Researcher: The target is an ArsR family transcriptional regulator from unclassified Candidatus Bathyarchaeota, possibly a single domain of it: MGRRRLVFDYRSWKARVVAMELTSKLGRAIIGRMREKTYITASQLARDLNAPLPTVLYHLTRLRIAGLVEMYRGYGKRFRPVIYYKLSPSEVVIDLGGEKIERGGEGENRDRGGCDRERRGSKL

The starting binder is a nanobody, numbered sequentially along its chain: QVQLVESGGGLVQPGGSLRLSCAASGFTFSRYPMSWVRQAPGEGFEWVSSIFPDGTTEDGDSAKGRFTTSRDDAKNTLYLQMSNLQPEDTGVYYCATRSSPSSGRGTDSWGQGTQVTVSS

Computed backbone of the complex, before any changes:
């Protein structure tokens, strides 16, 4: 399924979003819960984490814009329209730009470890 | 333009099984979650299940342990395998999706439904 690596230049705003979310106790908790439940609503996250829904939505929005979270429109209980969120990448790499001659790449994969190397496209 | 056509309903005895199908066209089926919904005579709609593009499902209380939802993206077809059917499962079963986001009305799409009747 959509397994992918995201690579962000350390100077990019997306790298800053990742760093801030990993610094946040709630940000880490959201990521952790989404690892346990592949498709989850914001309301369910808020209940599971005992956090205010607006605060959860703020974090999900930041993660979504940075490309770490995808949204899926669907139906929930009582046939209500809902949005399900899914954590998109399995790995995020912050590229420090060592030994580059050009400006820092956007989304370039520089892993030499033999893992899948792949340029990530933008996410909606 | 979106078309959803349910089939496979019928009359079964309590404890019996049925497999419902939903043929989809007019949208990129593989990119959207799909849902099963049912309506008993004189009742409102009850969500039965949803299935996501990766095959993961969310089941309503009535479906847990008895119904299995699956999809075949190559055939643009959604399935509901129902087992251990009881009279309370009697109703019209619909498939539904939220596939029209941009222009137009951005509305939900439903099939005509298929009747399931569980009776001795």
């Amino acid at each position: 399924m959509g397994r992918r690596r995201l690579v962000f230049d350390y100077r990019s705003w997306k790298a800053r979003v990742v760093a801030m979310e990993l610094t946040s106790k709630l940000g880490r908790a959201i990521i952790g819960r989404m690892r346990e439940k592949t498709y989850i609503t914001a309301s369910q996250l808020a209940r599971d984490l005992n956090a205010p829904l607006p605060t959860v939505l703020y974090h999900l929005t930041r993660l979504r814009i940075a490309g770490l979270v995808e949204m899926y429109r669907g139906y929930g209980k009582r046939f209500r329209p809902v949005i399900y969120y899914k954590l998109s990448p399995s790995e995020v790499v912050i590229d420090l730009g060592g030994e580059k001659i050009e400006r820092g790449g956007e989304g370039e994969n520089r892993d030499r470890g033999g893992c899948d190397r792949e340029r990530r496209g933008s996410k909606l | 333009q979106v078309q959803l056509v349910e089939s496979g309903g019928g009359l079964v005895q309590p404890g019996g099984s049925l497999r419902l199908s939903c043929a989809a066209s007019g949208f990129t089926f593989s990119r959207y979650p799909m849902s099963w919904v049912r309506q008993a005579p004189g009742e409102g709609f009850e969500w039965v299940s949803s299935i996501f593009p990766d095959g993961t499902t969310e089941d309503g209380d009535s479906a847990k342990g008895r119904f299995t939802t699956s999809r075949d993206d190559a055939k643009n077809t959604l399935y509901l395998q129902m087992s251990n059917l009881q009279p309370e499962d009697t109703g019209v079963y619909y498939c539904a999706t939220r596939s029209s986001p941009s222009s137009g009305r951005g509305t939900d799409s439903w099939g005509q439904g298929t009747q399931v009747t569980v009776s001795s």

Modeller: Both the complexes and the binding outcomes discussed here are computed predictions rather than measurements.

Researcher: The binder's D54, in CDR2, packs against the target's Y39. Is D54E predicted to enhance affinity, reduce it or be neutral?

Modeller: Neutral, so the starting design remains our template. E54 and the neighbouring P53 backbone hydrogen-bond to Y39, while the binder's S50 loses its bond to the target's Y75 backbone. These changes may cancel out.

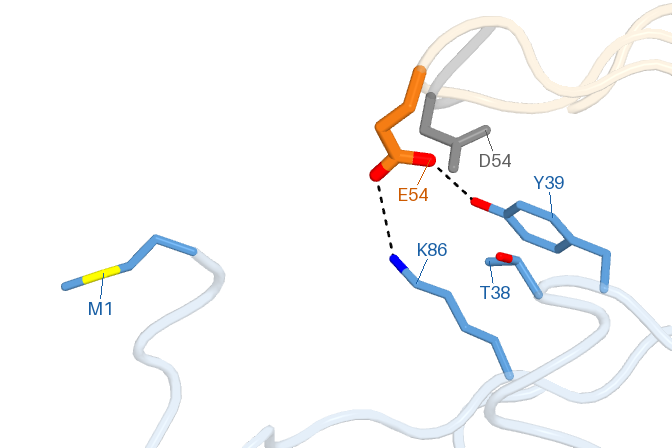
D54E near target Y39, with the old side chain gray, the new one orange and target residues blue. Here and below, any dashes link polar atoms that lie close in one sampled model; the discussion ignores those that don't recur across predictions.

Researcher: The binder's F52, also in CDR2, rests against target Y39 and Y84. Does F52P change the modelled hold?

Modeller: Yes, it weakens, and no reliable pose emerges. Proline probably gives up the aromatic packing and constrains the backbone too.

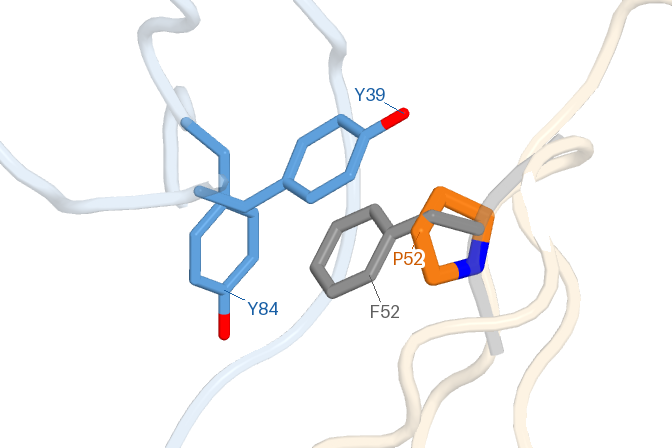
F52P overlaid on the earlier pose, with target Y39 and Y84.

Researcher: Back at D54, beside target Y39, should we expect D54M to improve binding?

Modeller: No, expect a decline. The binder's placement becomes uncertain. Since glutamate is tolerated, losing the acidic group seems a likelier cause than added length.

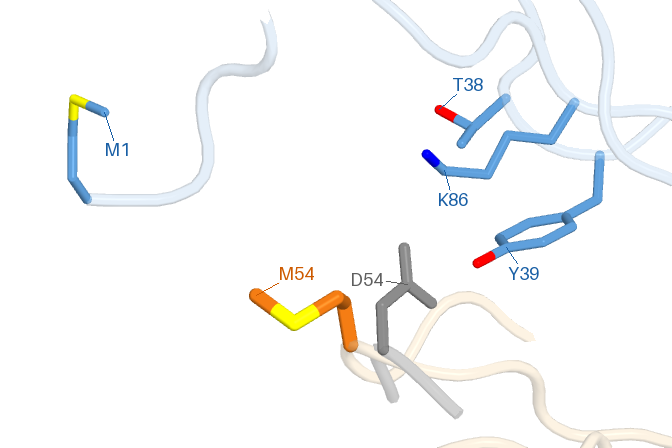
D54M near target T38, Y39 and K86.

Researcher: In CDR1, the binder's P33 touches target Y72. How would you classify P33R?

Modeller: As affinity-reducing in the predictions, with no dependable complex. A long, charged side chain may fit poorly against this strand, which already carries the target's positive R73.

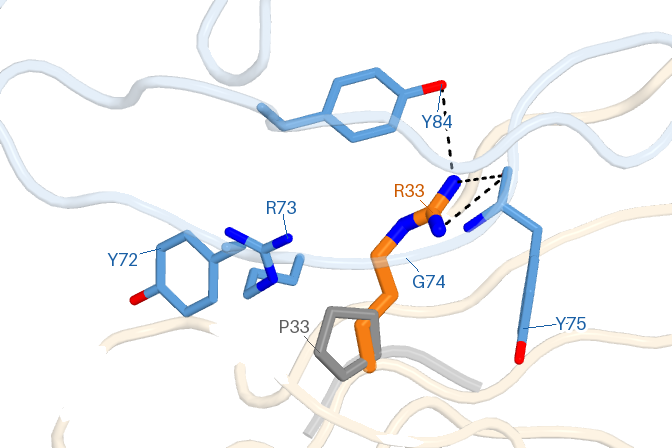
P33R beside target Y72 through Y75 and Y84.

Researcher: The binder's S50, in CDR2, hydrogen-bonds to the target's Y75 backbone. Does S50W hold on any differently?

Modeller: Yes, it is predicted to lose hold, and its position is unresolved. Tryptophan is probably too bulky so close to the target's backbone.

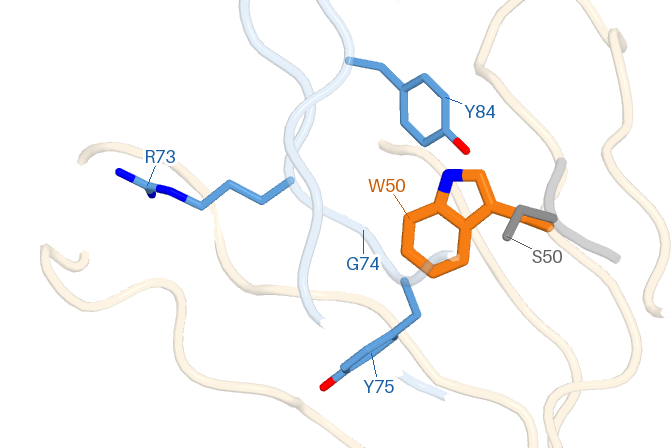
S50W near target G74, Y75 and Y84.

Researcher: In CDR3, the binder's D108 packs against target Y75 and hydrogen-bonds to it. Would D108V bring an improvement?

Modeller: No, expect no meaningful change. Valine keeps the packing without the hydrogen bond, suggesting that this bond is dispensable. The template keeps D108.

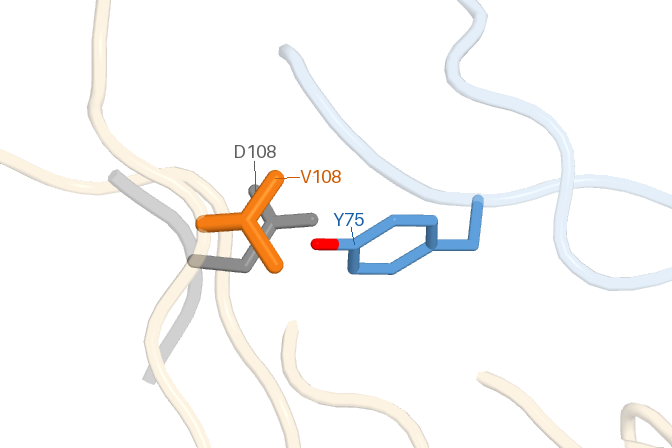
D108V beside target Y75.

Researcher: How does D54L rate, putting leucine where the binder's aspartate meets target Y39?

Modeller: Predicted affinity falls, and no convincing pose appears. Like methionine, leucine is nonpolar, which strengthens the inference that this site prefers an acidic or at least polar group.

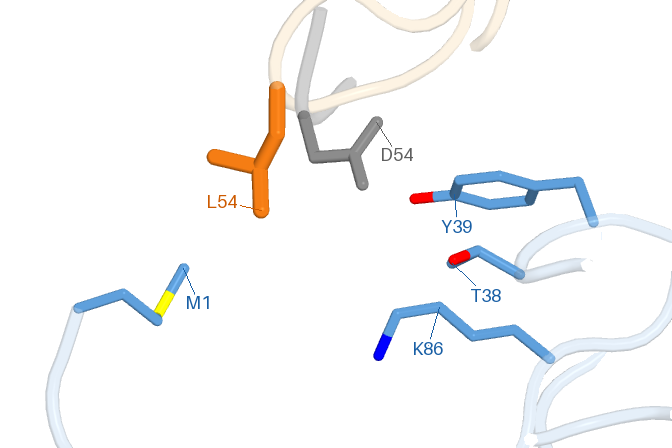
D54L near target T38, Y39 and K86.

Researcher: Does D108F, replacing the binder's aspartate against target Y75, alter the grip?

Modeller: Yes, the predicted grip loosens, leaving the arrangement in doubt. Valine does without the charge, so the size of the ring is the more plausible problem.

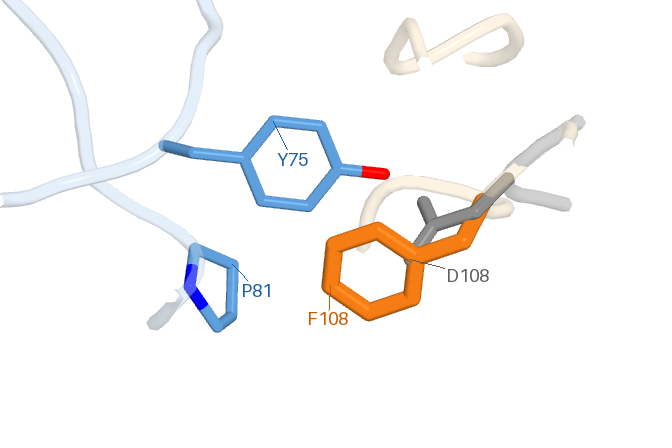
D108F near target Y75 and P81.

Researcher: The binder's T56, in CDR2, lies against target Y39. Should we expect better binding from T56L?

Modeller: Yes, a large improvement is expected, and this variant becomes the template. L56 packs against both Y39 and T38 in the target's loop. Its longer, hydrophobic side chain probably covers that surface better than threonine does.

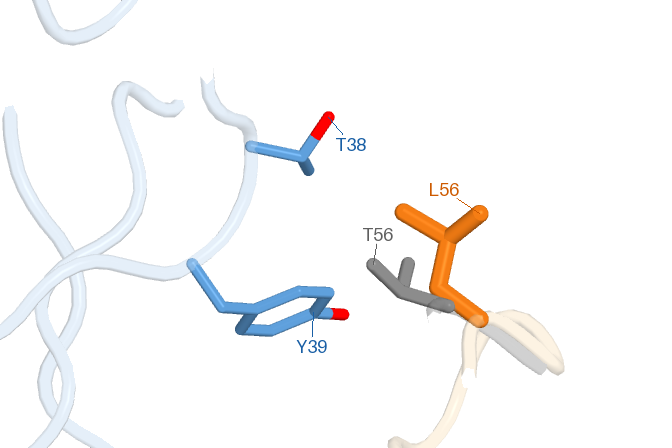
T56L beside target T38 and Y39.

Researcher: The binder's T28, in CDR1, makes no consistent contact with the target. Where does T28Q fall?

Modeller: Neutral for predicted affinity, so it is not carried forward. Glutamine finds no lasting partner either, presumably because the position lies outside the interface.

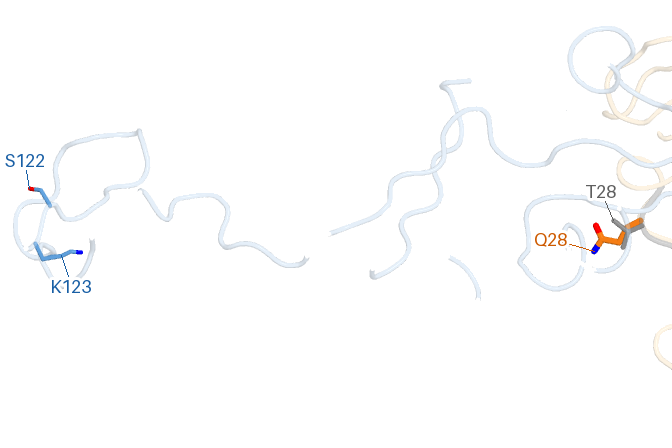
T28Q with target S122 and K123.

Researcher: With L56 in place, the binder's P33 still touches target Y72. Does P33R change the hold on this template?

Modeller: Yes, the computed hold is far weaker, again without a trustworthy pose. The gain in CDR2 apparently cannot offset arginine here.

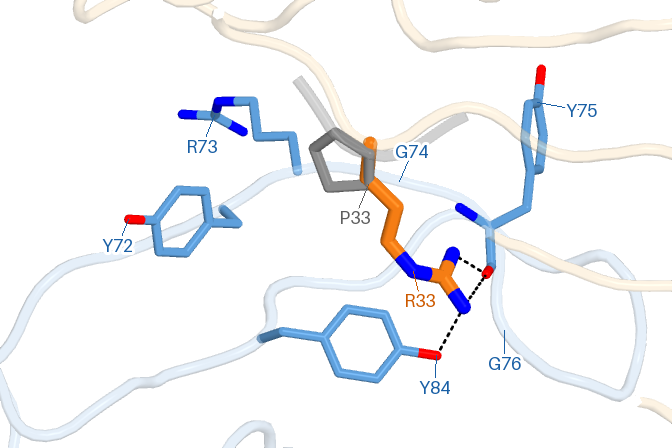
P33R beside target Y72 through G76 and Y84.

Researcher: Would F52Y, adding a hydroxyl to the binder's ring against target Y39 and Y84, be an improvement?

Modeller: No, expect a steep decline. No settled complex forms in the model, so the contacts cannot explain it. The hydroxyl may lack room or a hydrogen-bonding partner.

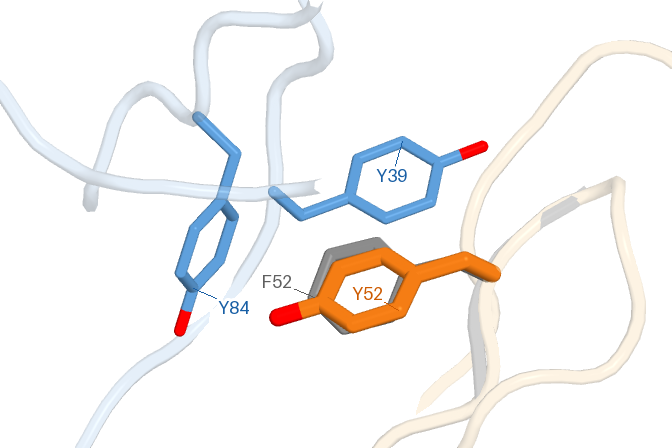
F52Y between target Y39 and Y84.

Researcher: In this template, the binder's S50 only grazes target Y75. How do you classify S50N?

Modeller: As affinity-enhancing in the predictions, and it joins L56 in the template. N50 hydrogen-bonds to the target's Y75 backbone and to Y84. The binder's S35, V37 and W47 now pack against Y75, while D108 stops packing there and P53 leaves Y39. Asparagine seems long enough to reach its partners without tryptophan's bulk.

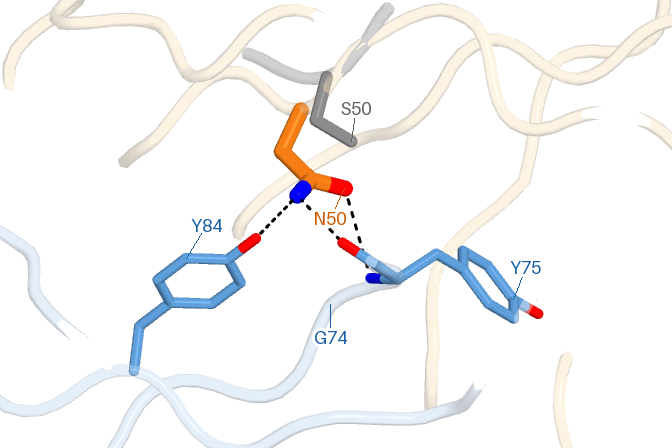
S50N near target G74, Y75 and Y84.

Researcher: The binder's F52 now touches target Y39, Y72 and Y84. Does F52R affect the hold?

Modeller: Yes, it is predicted to lose much of its hold, with no clear placement. Arginine can stack on tyrosines, but a flexible, charged chain is probably a poor substitute for this ring.

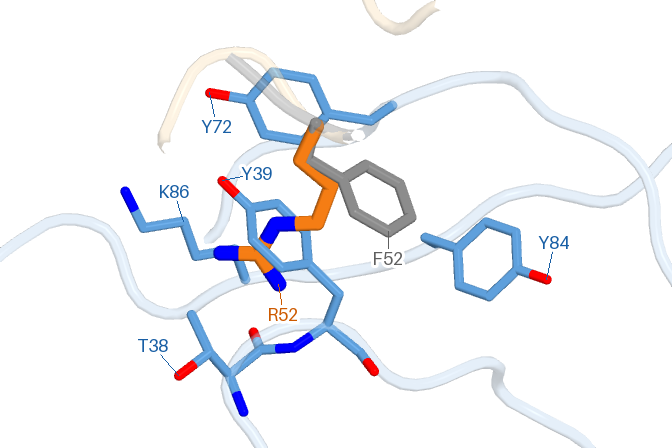
F52R overlaid on the earlier pose, near target Y39, Y72, Y84 and K86.

Researcher: Should we expect P33E to improve on the binder's proline against target Y72?

Modeller: No, expect a large drop and an uncertain pose. Both charges now fare badly, so repulsion from the target's R73 cannot be the whole explanation. Burying any charge here may be costly.

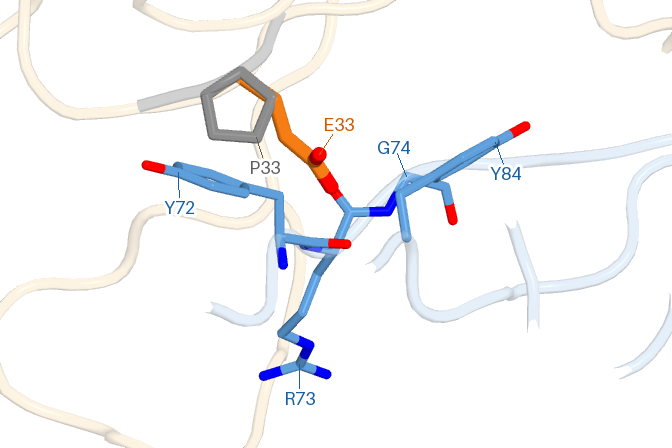
P33E overlaid on the earlier pose, beside target Y72, R73, G74 and Y84.

Researcher: The binder's E58, in CDR2, forms a salt bridge with target K37 and packs against Y84. Which class fits E58N?

Modeller: Predicted neutral, so E58 stays. N58 keeps the packing and trades the salt bridge for a hydrogen bond to Y84, while the binder's R98 loses its bond to the target's G74 backbone. The salt bridge appears replaceable.

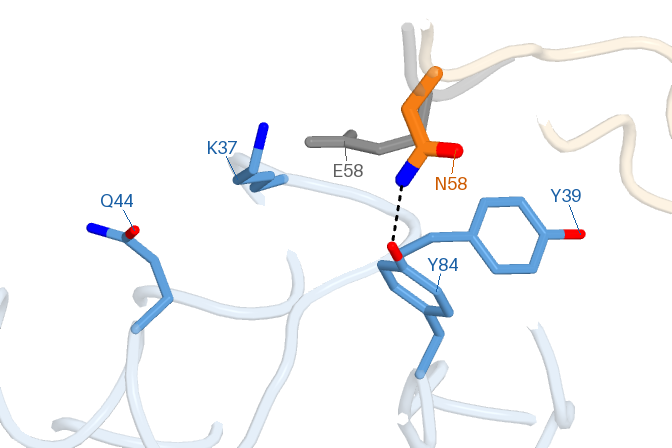
E58N near target K37, Y39 and Y84.

Researcher: Does F52L grip any differently from the phenylalanine nestled among target Y39, Y72 and Y84?

Modeller: Yes, the modelled grip is far poorer, and no credible pose results. Hydrophobicity alone seems insufficient; phenylalanine's flat shape probably matters.

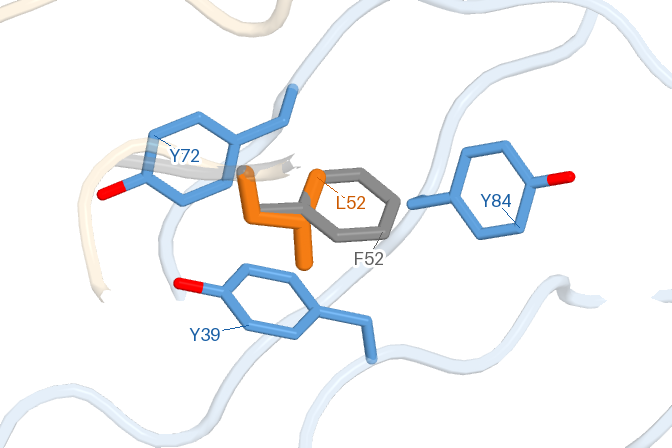
F52L overlaid on the earlier pose, among target Y39, Y72 and Y84.

Researcher: If P33L replaces the binder's contact with target Y72, should we expect an improvement?

Modeller: Yes, an improvement is expected, and the template takes it. L33 touches the target's Y72, R73, G74 and Y84, probably filling space that proline leaves open without burying a charge. The binder's W47 gains a hydrogen bond to the Y75 backbone, W110 to Y75 and E58 to Y84. In exchange, W47 loses its packing with F79, F52 with Y72 and L56 with T38.

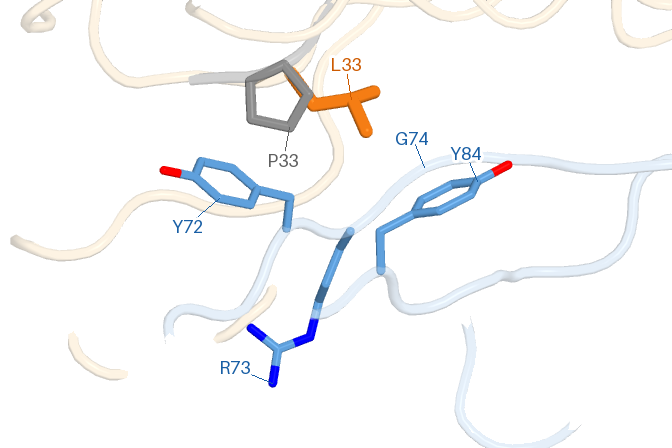
P33L with the two binders superimposed, beside target Y72, R73, G74 and Y84.

Researcher: Which design is best overall?

Modeller: P33L/S50N/T56L, which has a confidently modelled interface and is predicted to bind far better than the starting design: QVQLVESGGGLVQPGGSLRLSCAASGFTFSRYLMSWVRQAPGEGFEWVSNIFPDGLTEDGDSAKGRFTTSRDDAKNTLYLQMSNLQPEDTGVYYCATRSSPSSGRGTDSWGQGTQVTVSS

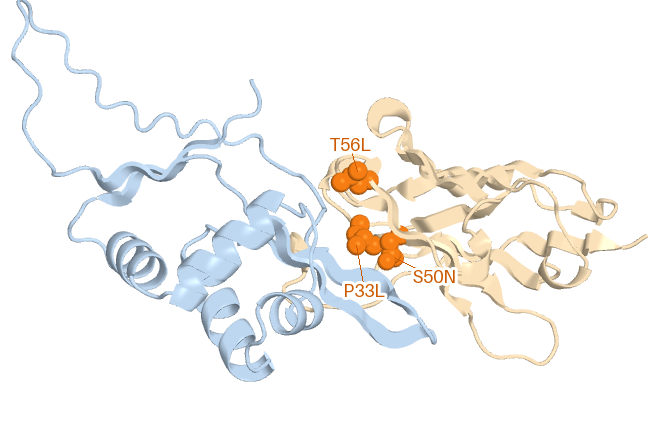
The final complex, with the target pale blue, the binder pale orange and the changed side chains as orange spheres.

Researcher: What does this target want from a binder?

Modeller: The predictions favor close, largely uncharged packing against its tyrosine-rich strands and the Y39 loop. On the binder, that means leucine at 33 against target Y72 through G74 and Y84, phenylalanine at 52 between Y39 and Y84, and leucine at 56 on Y39. Position 50 suits asparagine, which reaches the target's Y75 backbone, and 54 suits an acidic side chain that can hydrogen-bond to Y39.

The binder's framework residues V37, F45, W47 and W110 cover the target's stretch from Y75 to F79, while R98 in CDR3 lies along R73 through Y75 and P81. None of these binder residues is varied, so their preferences remain open. Binder positions 28, 58 and 108 accept glutamine, asparagine and valine respectively with little predicted change.

The predictions argue against either charge at 33, large aromatics at 50 or 108, nonpolar replacements at 54, and every alternative tried for F52, even tyrosine.